Q: The target is a GNAT family acetyltransferase from Listeria grayi, possibly just one domain of it: MEFREAANKIYVVNDSGETIGTASLSFPKPDIFTIDSVVVVEAARGRGLAAKLVELSVIRAIREEKKIVPVCSYAVAQFEKRTDYQLVEAAHL

The starting binder is a nanobody, numbered sequentially along its chain: EVQLVESGGGLVQTGDSLRLSCAASGSIFSKYPMAWFRQAPGKQRELVARVRSRGRASYADFAKVRFTISRDTAKQTVYLQMSSLRPEDTAVYYCAVLDLSGSYWGQGTQVTVSS

Folding the sequences together gives this model.
């Protein structure tokens, strides 16, 4: 199981190379990106993969010196639960 | 490895000013976001102000007129200048940093504003 990063997503693959979870991102401004969806296949749920995809999105924001607007309900809930994520949260686009 | 130490809290009167300091030890670099949070009794911890790698600051609505965050990279220190203090500003104030390995928090400094 391996986490990978692409321009507009962060995703996780199983040992067969199949994608089992994805955080989809949009970059509407140079210093802000959004987390538009976090999806984990049903068979892989309950392993903390969705929370890890959000965490990796936060790490990407720190690395790229950007802020995040959480859009999808899962990302919003994670940012409400994790007060430390507020350091990279944008209130508005 | 990283330690944050807040100072400058105390008991003050309504309308007073107070400057909080957060000294960082370890290998904190100016590119990581740093922030002040506060927690009043019985309330959730809330963001007060934060400063990004290039010194850009942002503020919670309640803070944007009366509080100023700043960073001194040479001293690895973040400040919160608070003015026109009110009793509702009474809280423990925490400094935080978020780097590539996680978040680090100070132990907090108490600010008490009496009427």
């Amino acid at each position: 199981m391996e986490f990978r990063e692409a321009a507009n997503k962060i995703y996780v693959v199983n040992d067969s190379g199949e994608t089992i979870g994805t955080a989809s991102l949009s970059f509407p401004k140079p210093d802000i990106f959004t987390i538009d969806s976090v999806v984990v296949v049903e068979a892989a749920r309950g392993r903390g993969l969705a929370a890890k995809l959000v965490e990796l999105s936060v790490i990407r924001a720190i690395r790229e010196e950007k802020k995040i607007v959480p859009v999808c309900s899962y990302a919003v809930a994670q940012f409400e639960k994790r007060t430390d994520y507020q350091l990279v949260e944008a209130a508005h686009l | 490895e990283v330690q944050l130490v807040e100072s400058g809290g105390g008991l003050v009167q309504t309308g007073d000013s107070l400057r909080l300091s957060c000294a960082a030890s370890g290998s904190i670099f100016s590119k990581y976001p740093m922030a002040w949070f506060r927690q009043a009794p019985g309330k959730q911890r809330e963001l007060v102000a934060r400063v990004r790698s290039r010194g850009r600051a942002s503020y919670a609505d309640f803070a944007k007129v009366r509080f100023t965050i700043s960073r001194d990279t040479a001293k690895q220190t973040v400040y919160l200048q608070m003015s026109s203090l009110r009793p509702e500003d009474t809280a423990v104030y925490y400094c935080a940093v978020l780097d590539l390995s996680g978040s680090y928090w100070g132990q907090g400094t108490q600010v008490t504003v009496s009427s």

A: All structures and binding outcomes here are computer predictions, not measurements.

Q: Would the S58D mutant be predicted to bind less well than the starting nanobody?

A: No, better. S58, in the binder's CDR2, has no lasting contact with the target, whereas aspartate forms a salt bridge with K67 on a target strand. That charge pairing probably explains the gain. The mutant becomes the parent, the best design so far, on which further substitutions are made.

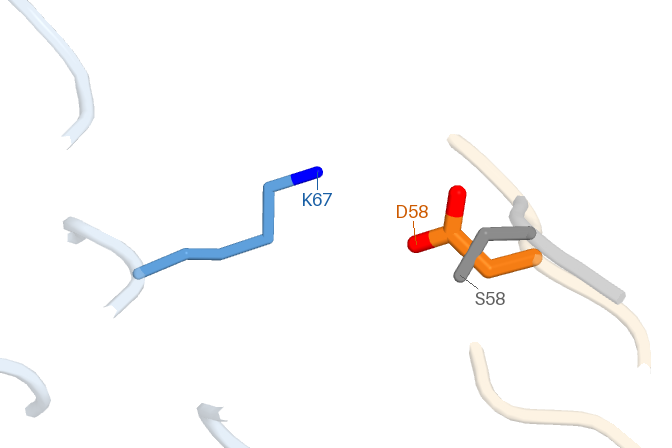
S58D beside target K67, with the old side chain in gray, the new one in orange and target residues in blue. Dashes in these pictures mark polar contacts in a single prediction; only those that persist from model to model count as bonds in the text.

Q: What's F29S likely to do to binding?

A: Likely enhance it a great deal. Neither phenylalanine nor serine at this CDR1 position keeps in touch with the target, so contacts don't explain the result. An effect on the loop's shape is one possibility. F29S is carried forward.

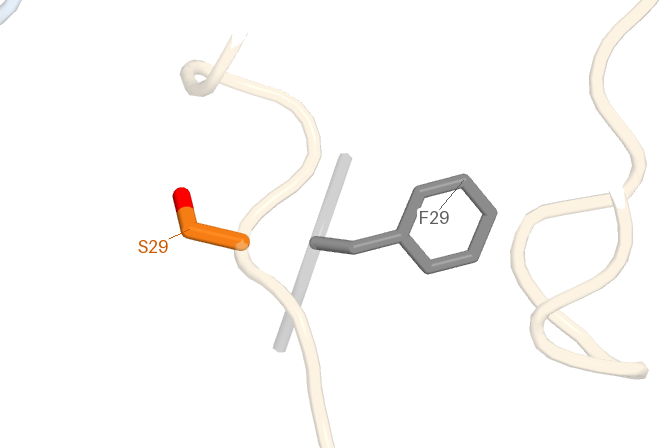
F29S, with no target residue near enough to draw.

Q: Up, down or flat: predicted binding after R54S?

A: Down, sharply. In the parent, R54 of CDR2 makes a salt bridge with E65 in a target loop. With serine, the complex can't be modelled with confidence, so there are no reliable new contacts to compare. This parent may depend on that bridge, and it keeps its arginine.

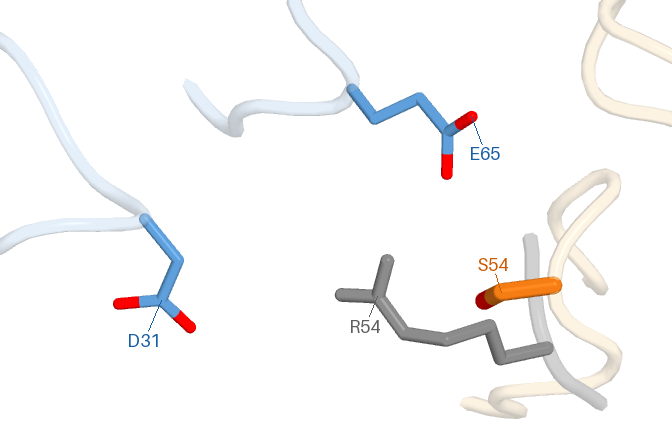
R54S with target D31 and E65.

Q: Is modelled binding worse or better with S53I?

A: Much worse. S53, also in CDR2, rests against target E65 and hydrogen-bonds to it. Isoleucine only grazes that glutamate, and binder K31 loses its contact there too, although the bridge from binder D58 to target K67 is favored. A branched hydrocarbon seems a poor replacement for a hydroxyl next to a carboxylate. Serine stays.

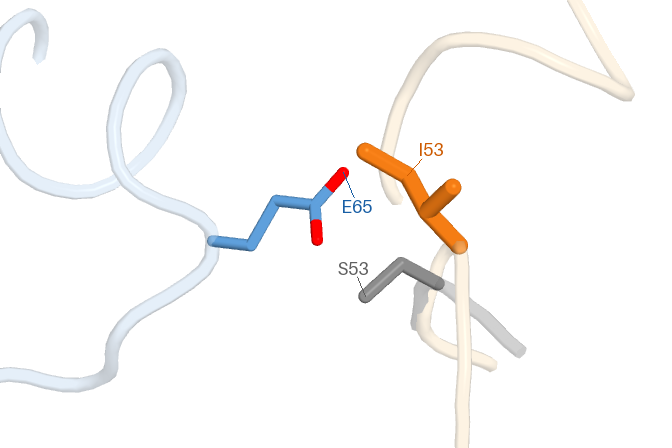
S53I with target E65.

Q: Would the P33I mutant be expected to bind less well than the parent?

A: No, better. In CDR1, proline lies against target L87, while isoleucine reaches both L87 and I62, hydrophobic residues on the target's helices. Covering more of this nonpolar patch plausibly helps.

The neighbors adjust as well. Binder Y32 leaves target I62, and binder R52 moves away from the like-charged target K67 to lie against E65 and hydrogen-bond to the K66 backbone. Binder D58 bridges to target K67. This mutant is the new parent.

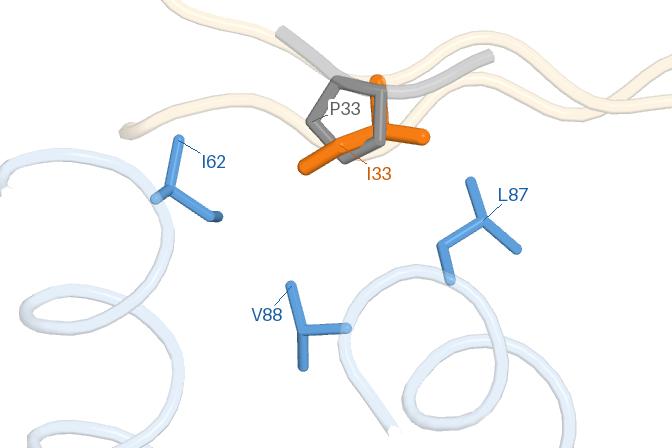
P33I with target I62, L87 and V88.

Q: What is L98F likely to do to binding?

A: Likely diminish it greatly. L98 in CDR3 sits against the same target pair, I62 and L87. Phenylalanine keeps I62 and reaches target V58, D84 and Y85, but gives up L87, and binder I33 loses I62. The ring apparently disturbs a fit that suits leucine, so L98 remains.

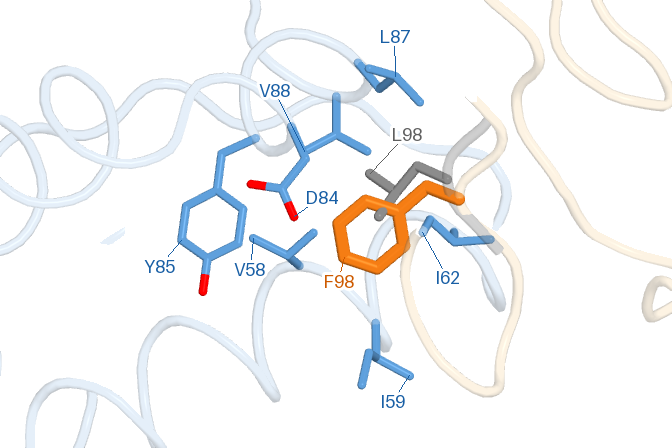
L98F with target V58, I59, I62, D84, Y85, L87 and V88.

Q: Does predicted binding go up, go down or stay flat after R56K?

A: It stays about flat. Neither side chain at this CDR2 position makes a steady contact with the target, and the positive charge is conserved, so little change is unsurprising. The parent keeps R56.

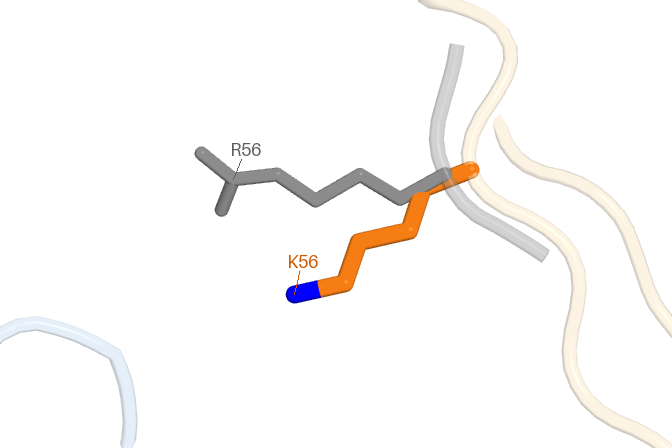
R56K, with no target residue within drawing range.

Q: Is computed binding worse or better with G102S?

A: Far worse. This CDR3 position has no persistent target contact before or after, though binder I33 shifts from target I62 to V88. The contacts offer no clear explanation. Glycine can adopt backbone angles that are costly for other residues, and the loop may need that freedom. G102 stays.

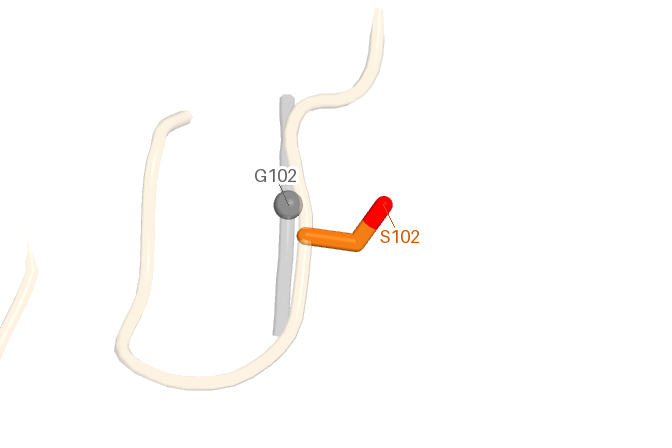
G102S, with no target residue close enough to show.

Q: Would the S103G mutant be predicted to bind less well than the parent?

A: Yes, less well. S103 in CDR3 lies against D84 on a target helix and hydrogen-bonds to it. Glycine has no hydroxyl and hardly meets D84. Binder I33 and L98 both pick up target V88, and L98 also reaches V58, but in this parent that seems not to repay the lost bond. The substitution is set aside.

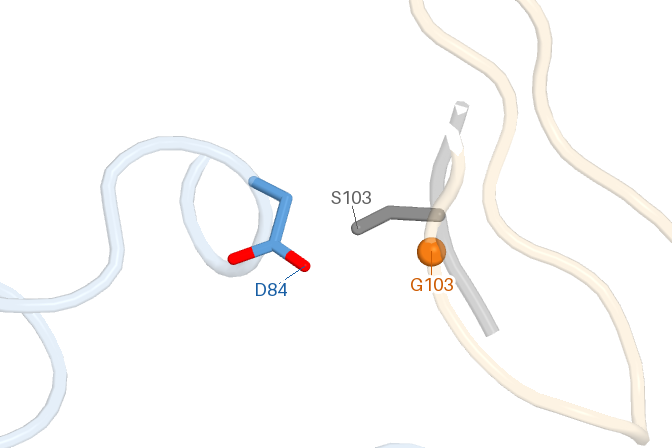
S103G with target D84.

Q: What's A96Y likely to do to binding?

A: Likely weaken it severely. A96, at the base of CDR3, just brushes target L87. Tyrosine presses against target L87 and D84, hydrogen-bonding to the latter, and binder L47 also reaches L87.

However, binder F37 loses target Q86, binder R50 loses its bond to the target's E89 backbone, and binder R52 leaves target E65. The bulky ring probably levers established contacts apart, so alanine stays.

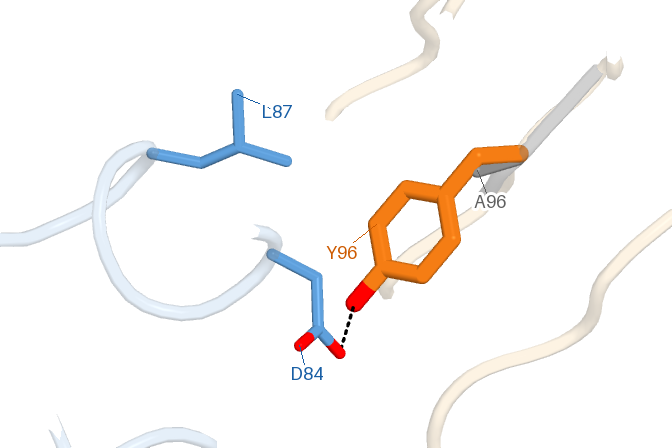
A96Y with target D84 and L87, the old binder overlaid on the new pose.

Q: Up, down or flat: expected binding after L98K?

A: Down, a long way. Lysine forms a salt bridge with target D84 and touches V58 and I62, but like phenylalanine it loses leucine's contact with L87. Binder R52 also comes away from target E65. A new ion pair seems poor compensation for putting a charge into this hydrophobic patch. The parent is unchanged.

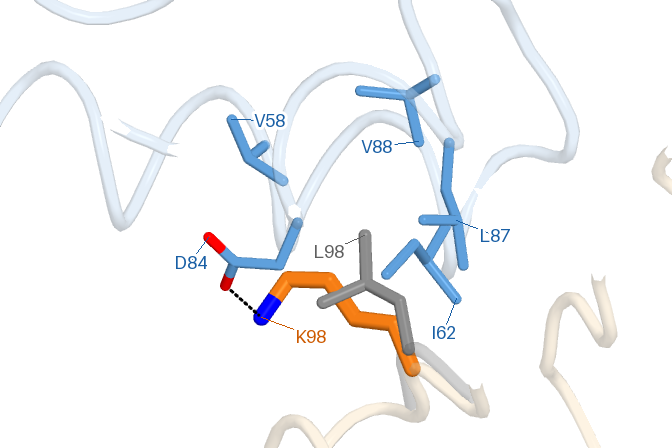
L98K with target V58, I62, D84, L87 and V88.

Q: Is modelled binding worse or better with R52Y?

A: Much worse. Tyrosine in CDR2 preserves arginine's contact with target E65 and the hydrogen bond to the K66 backbone, so the local contacts don't account for it. Elsewhere, binder K31 loses target E65 and the R63 backbone, and binder F37 loses target T83, while binder R56 gains a salt bridge with target D31. The binder may be settling less favorably overall. R52 is retained.

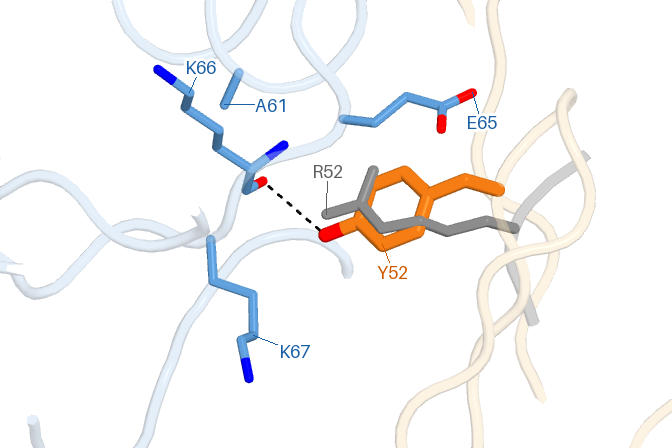
R52Y with target A61, E65, K66 and K67.

Q: Would a mutant combining Y32R, D58Q and V97L be predicted to bind less well than the parent?

A: Yes, far less well. In CDR1, Y32 skims target I62, and arginine makes no lasting contact. In CDR2, neutral glutamine gives up the salt bridge with target K67. In CDR3, valine and leucine alike only graze target L87. Binder I33 also loses target I62. The missing bridge is a reasonable suspect, but the effects can't be separated, and none of these substitutions is kept.

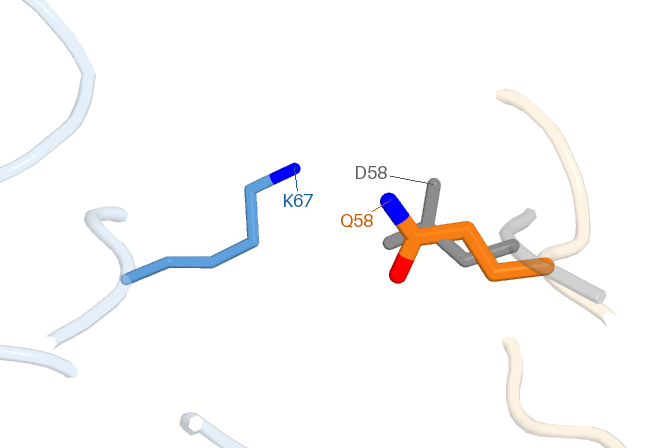
D58Q with target K67.

Q: What is L100W likely to do to binding?

A: Likely diminish it substantially. L100 in CDR3 nestles against I62 and R63 on a target helix. Tryptophan, for all its size, makes only glancing contact with target I59 and I62. The rigid ring probably can't settle where leucine does, so leucine stays.

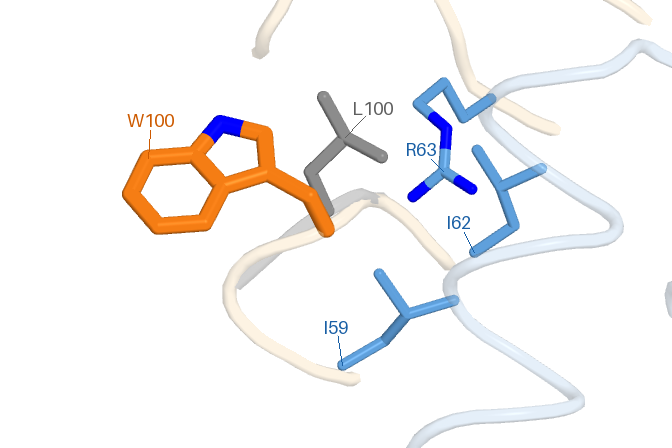
L100W with target I59, I62 and R63.

Q: Up, down or flat: predicted binding after L98S, D99T and S103A together?

A: Down, steeply. All are in CDR3. Serine at 98 still meets target I62 and L87, but offers much less nonpolar surface. Threonine at 99 only skims target I62, as aspartate does. Alanine at 103 touches target D84 without the hydrogen bond, and binder I33 loses target I62. Poorer hydrophobic burial and the missing bond may both matter, though neither is isolated here. The parent stands.

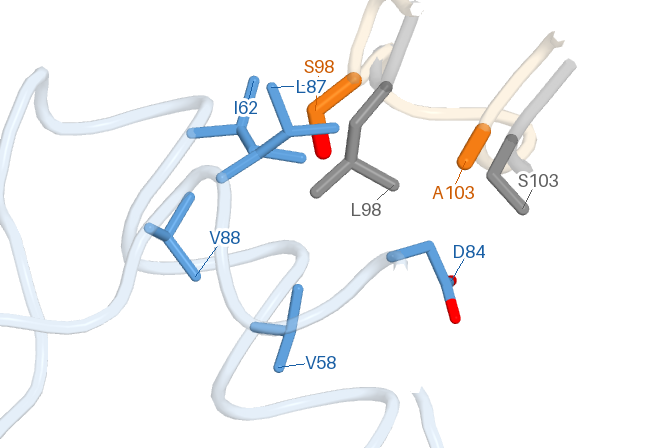
L98S and S103A with target V58, I62, D84, L87 and V88.

Q: Is computed binding worse or better with D58E?

A: Neither; it's about the same. Glutamate keeps the salt bridge with target K67, and binder L98 adds a contact with target V88. Charge appears to matter more than side-chain length at 58. The parent keeps aspartate.

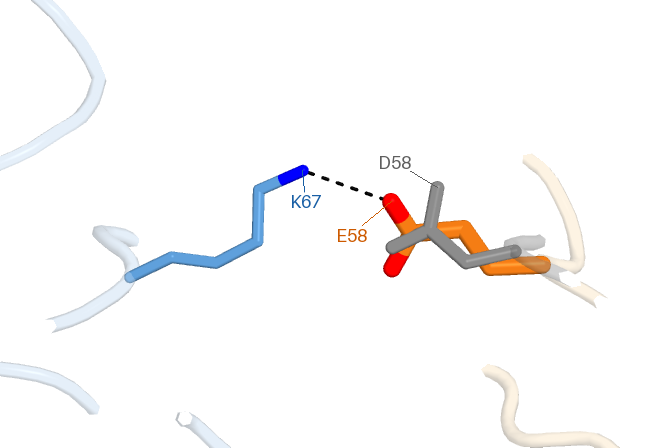
D58E with target K67.

Q: Would a mutant combining R52F, R54S and S103G be expected to bind less well than the parent?

A: No, better. Phenylalanine at 52 lies against target E65, though without arginine's bond to the K66 backbone. R54 by now hardly reaches target E65, whereas serine hydrogen-bonds to it through both side chain and backbone. Binder S53 also bonds to that glutamate, and binder R56 to its backbone. Meanwhile, glycine at 103 gives up the bond to target D84, binder K31 loses its hold on target E65 and the R63 backbone, and binder I33 trades target I62 for V88.

The network around target E65 may outweigh those losses, but no single substitution can take the credit. R54S and S103G each lower predicted binding when made alone in earlier parents, so context evidently matters. All three are carried forward.

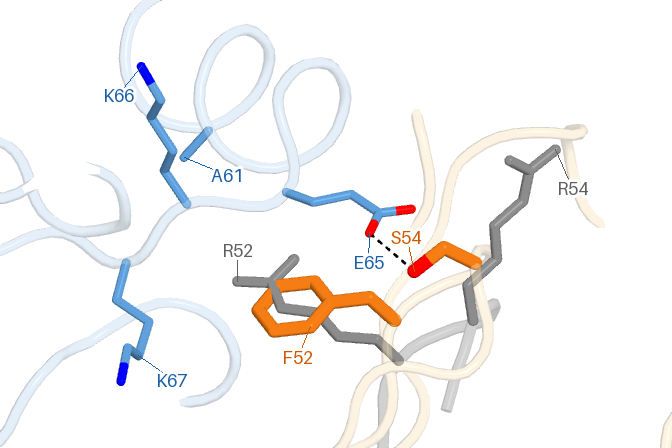
R52F and R54S with target A61, E65, K66 and K67.

Q: What's A35V likely to do to binding?

A: Likely diminish it. Alanine and valine at this CDR1 position both touch target L87. With valine, though, binder I33 loses L87, and in the framework F37 loses target Q86 and W105 its hydrogen bond to target T83. The extra bulk probably nudges this helical stretch away from its other partners. Alanine stays.

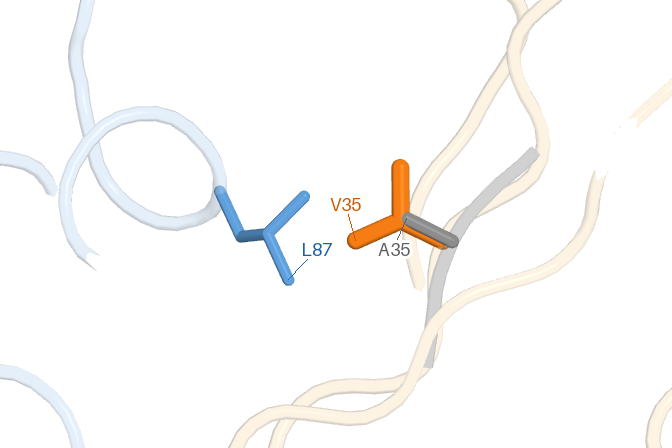
A35V with target L87.

Q: Which design comes out best overall?

A: The one carrying F29S, P33I, R52F, R54S, S58D and S103G. It has a confidently modelled interface and is predicted to bind far better than the starting nanobody.

Its sequence is: EVQLVESGGGLVQTGDSLRLSCAASGSISSKYIMAWFRQAPGKQRELVARVFSSGRADYADFAKVRFTISRDTAKQTVYLQMSSLRPEDTAVYYCAVLDLSGGYWGQGTQVTVSS

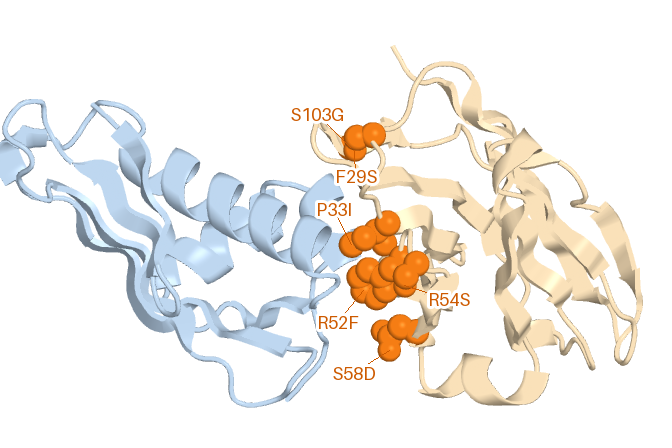
The whole final complex, with the target in pale blue, the binder in pale orange and side chains that differ from the start as orange spheres.

Q: What does this target want from a binder?

A: The predictions favor closely fitted nonpolar side chains over the target's helical patch of I62, L87 and V88. Binder I33, L98 and L100 supply these, with small alanines at 35 and 96 beside target L87. Framework F37 and W105 extend the contact to target Q86 and T83.

At the polar edge, they favor hydrogen-bond donors around target E65, here binder S53, S54 and R56, with F52 alongside. That arrangement is supported only as a package with G103. Binder R50 holds the target backbone at L87 and E89, and either acidic residue at binder 58 pairs with target K67. Away from direct contact, serine is preferred to phenylalanine at binder 29, and glycine to serine at 102.

The changes to avoid in the binder are extra bulk at 35, 96, 98 or 100, a charge at 98, and a hydrophobic replacement for S53. A new hydrogen bond or salt bridge seems to be worth little when it displaces the packing already in place.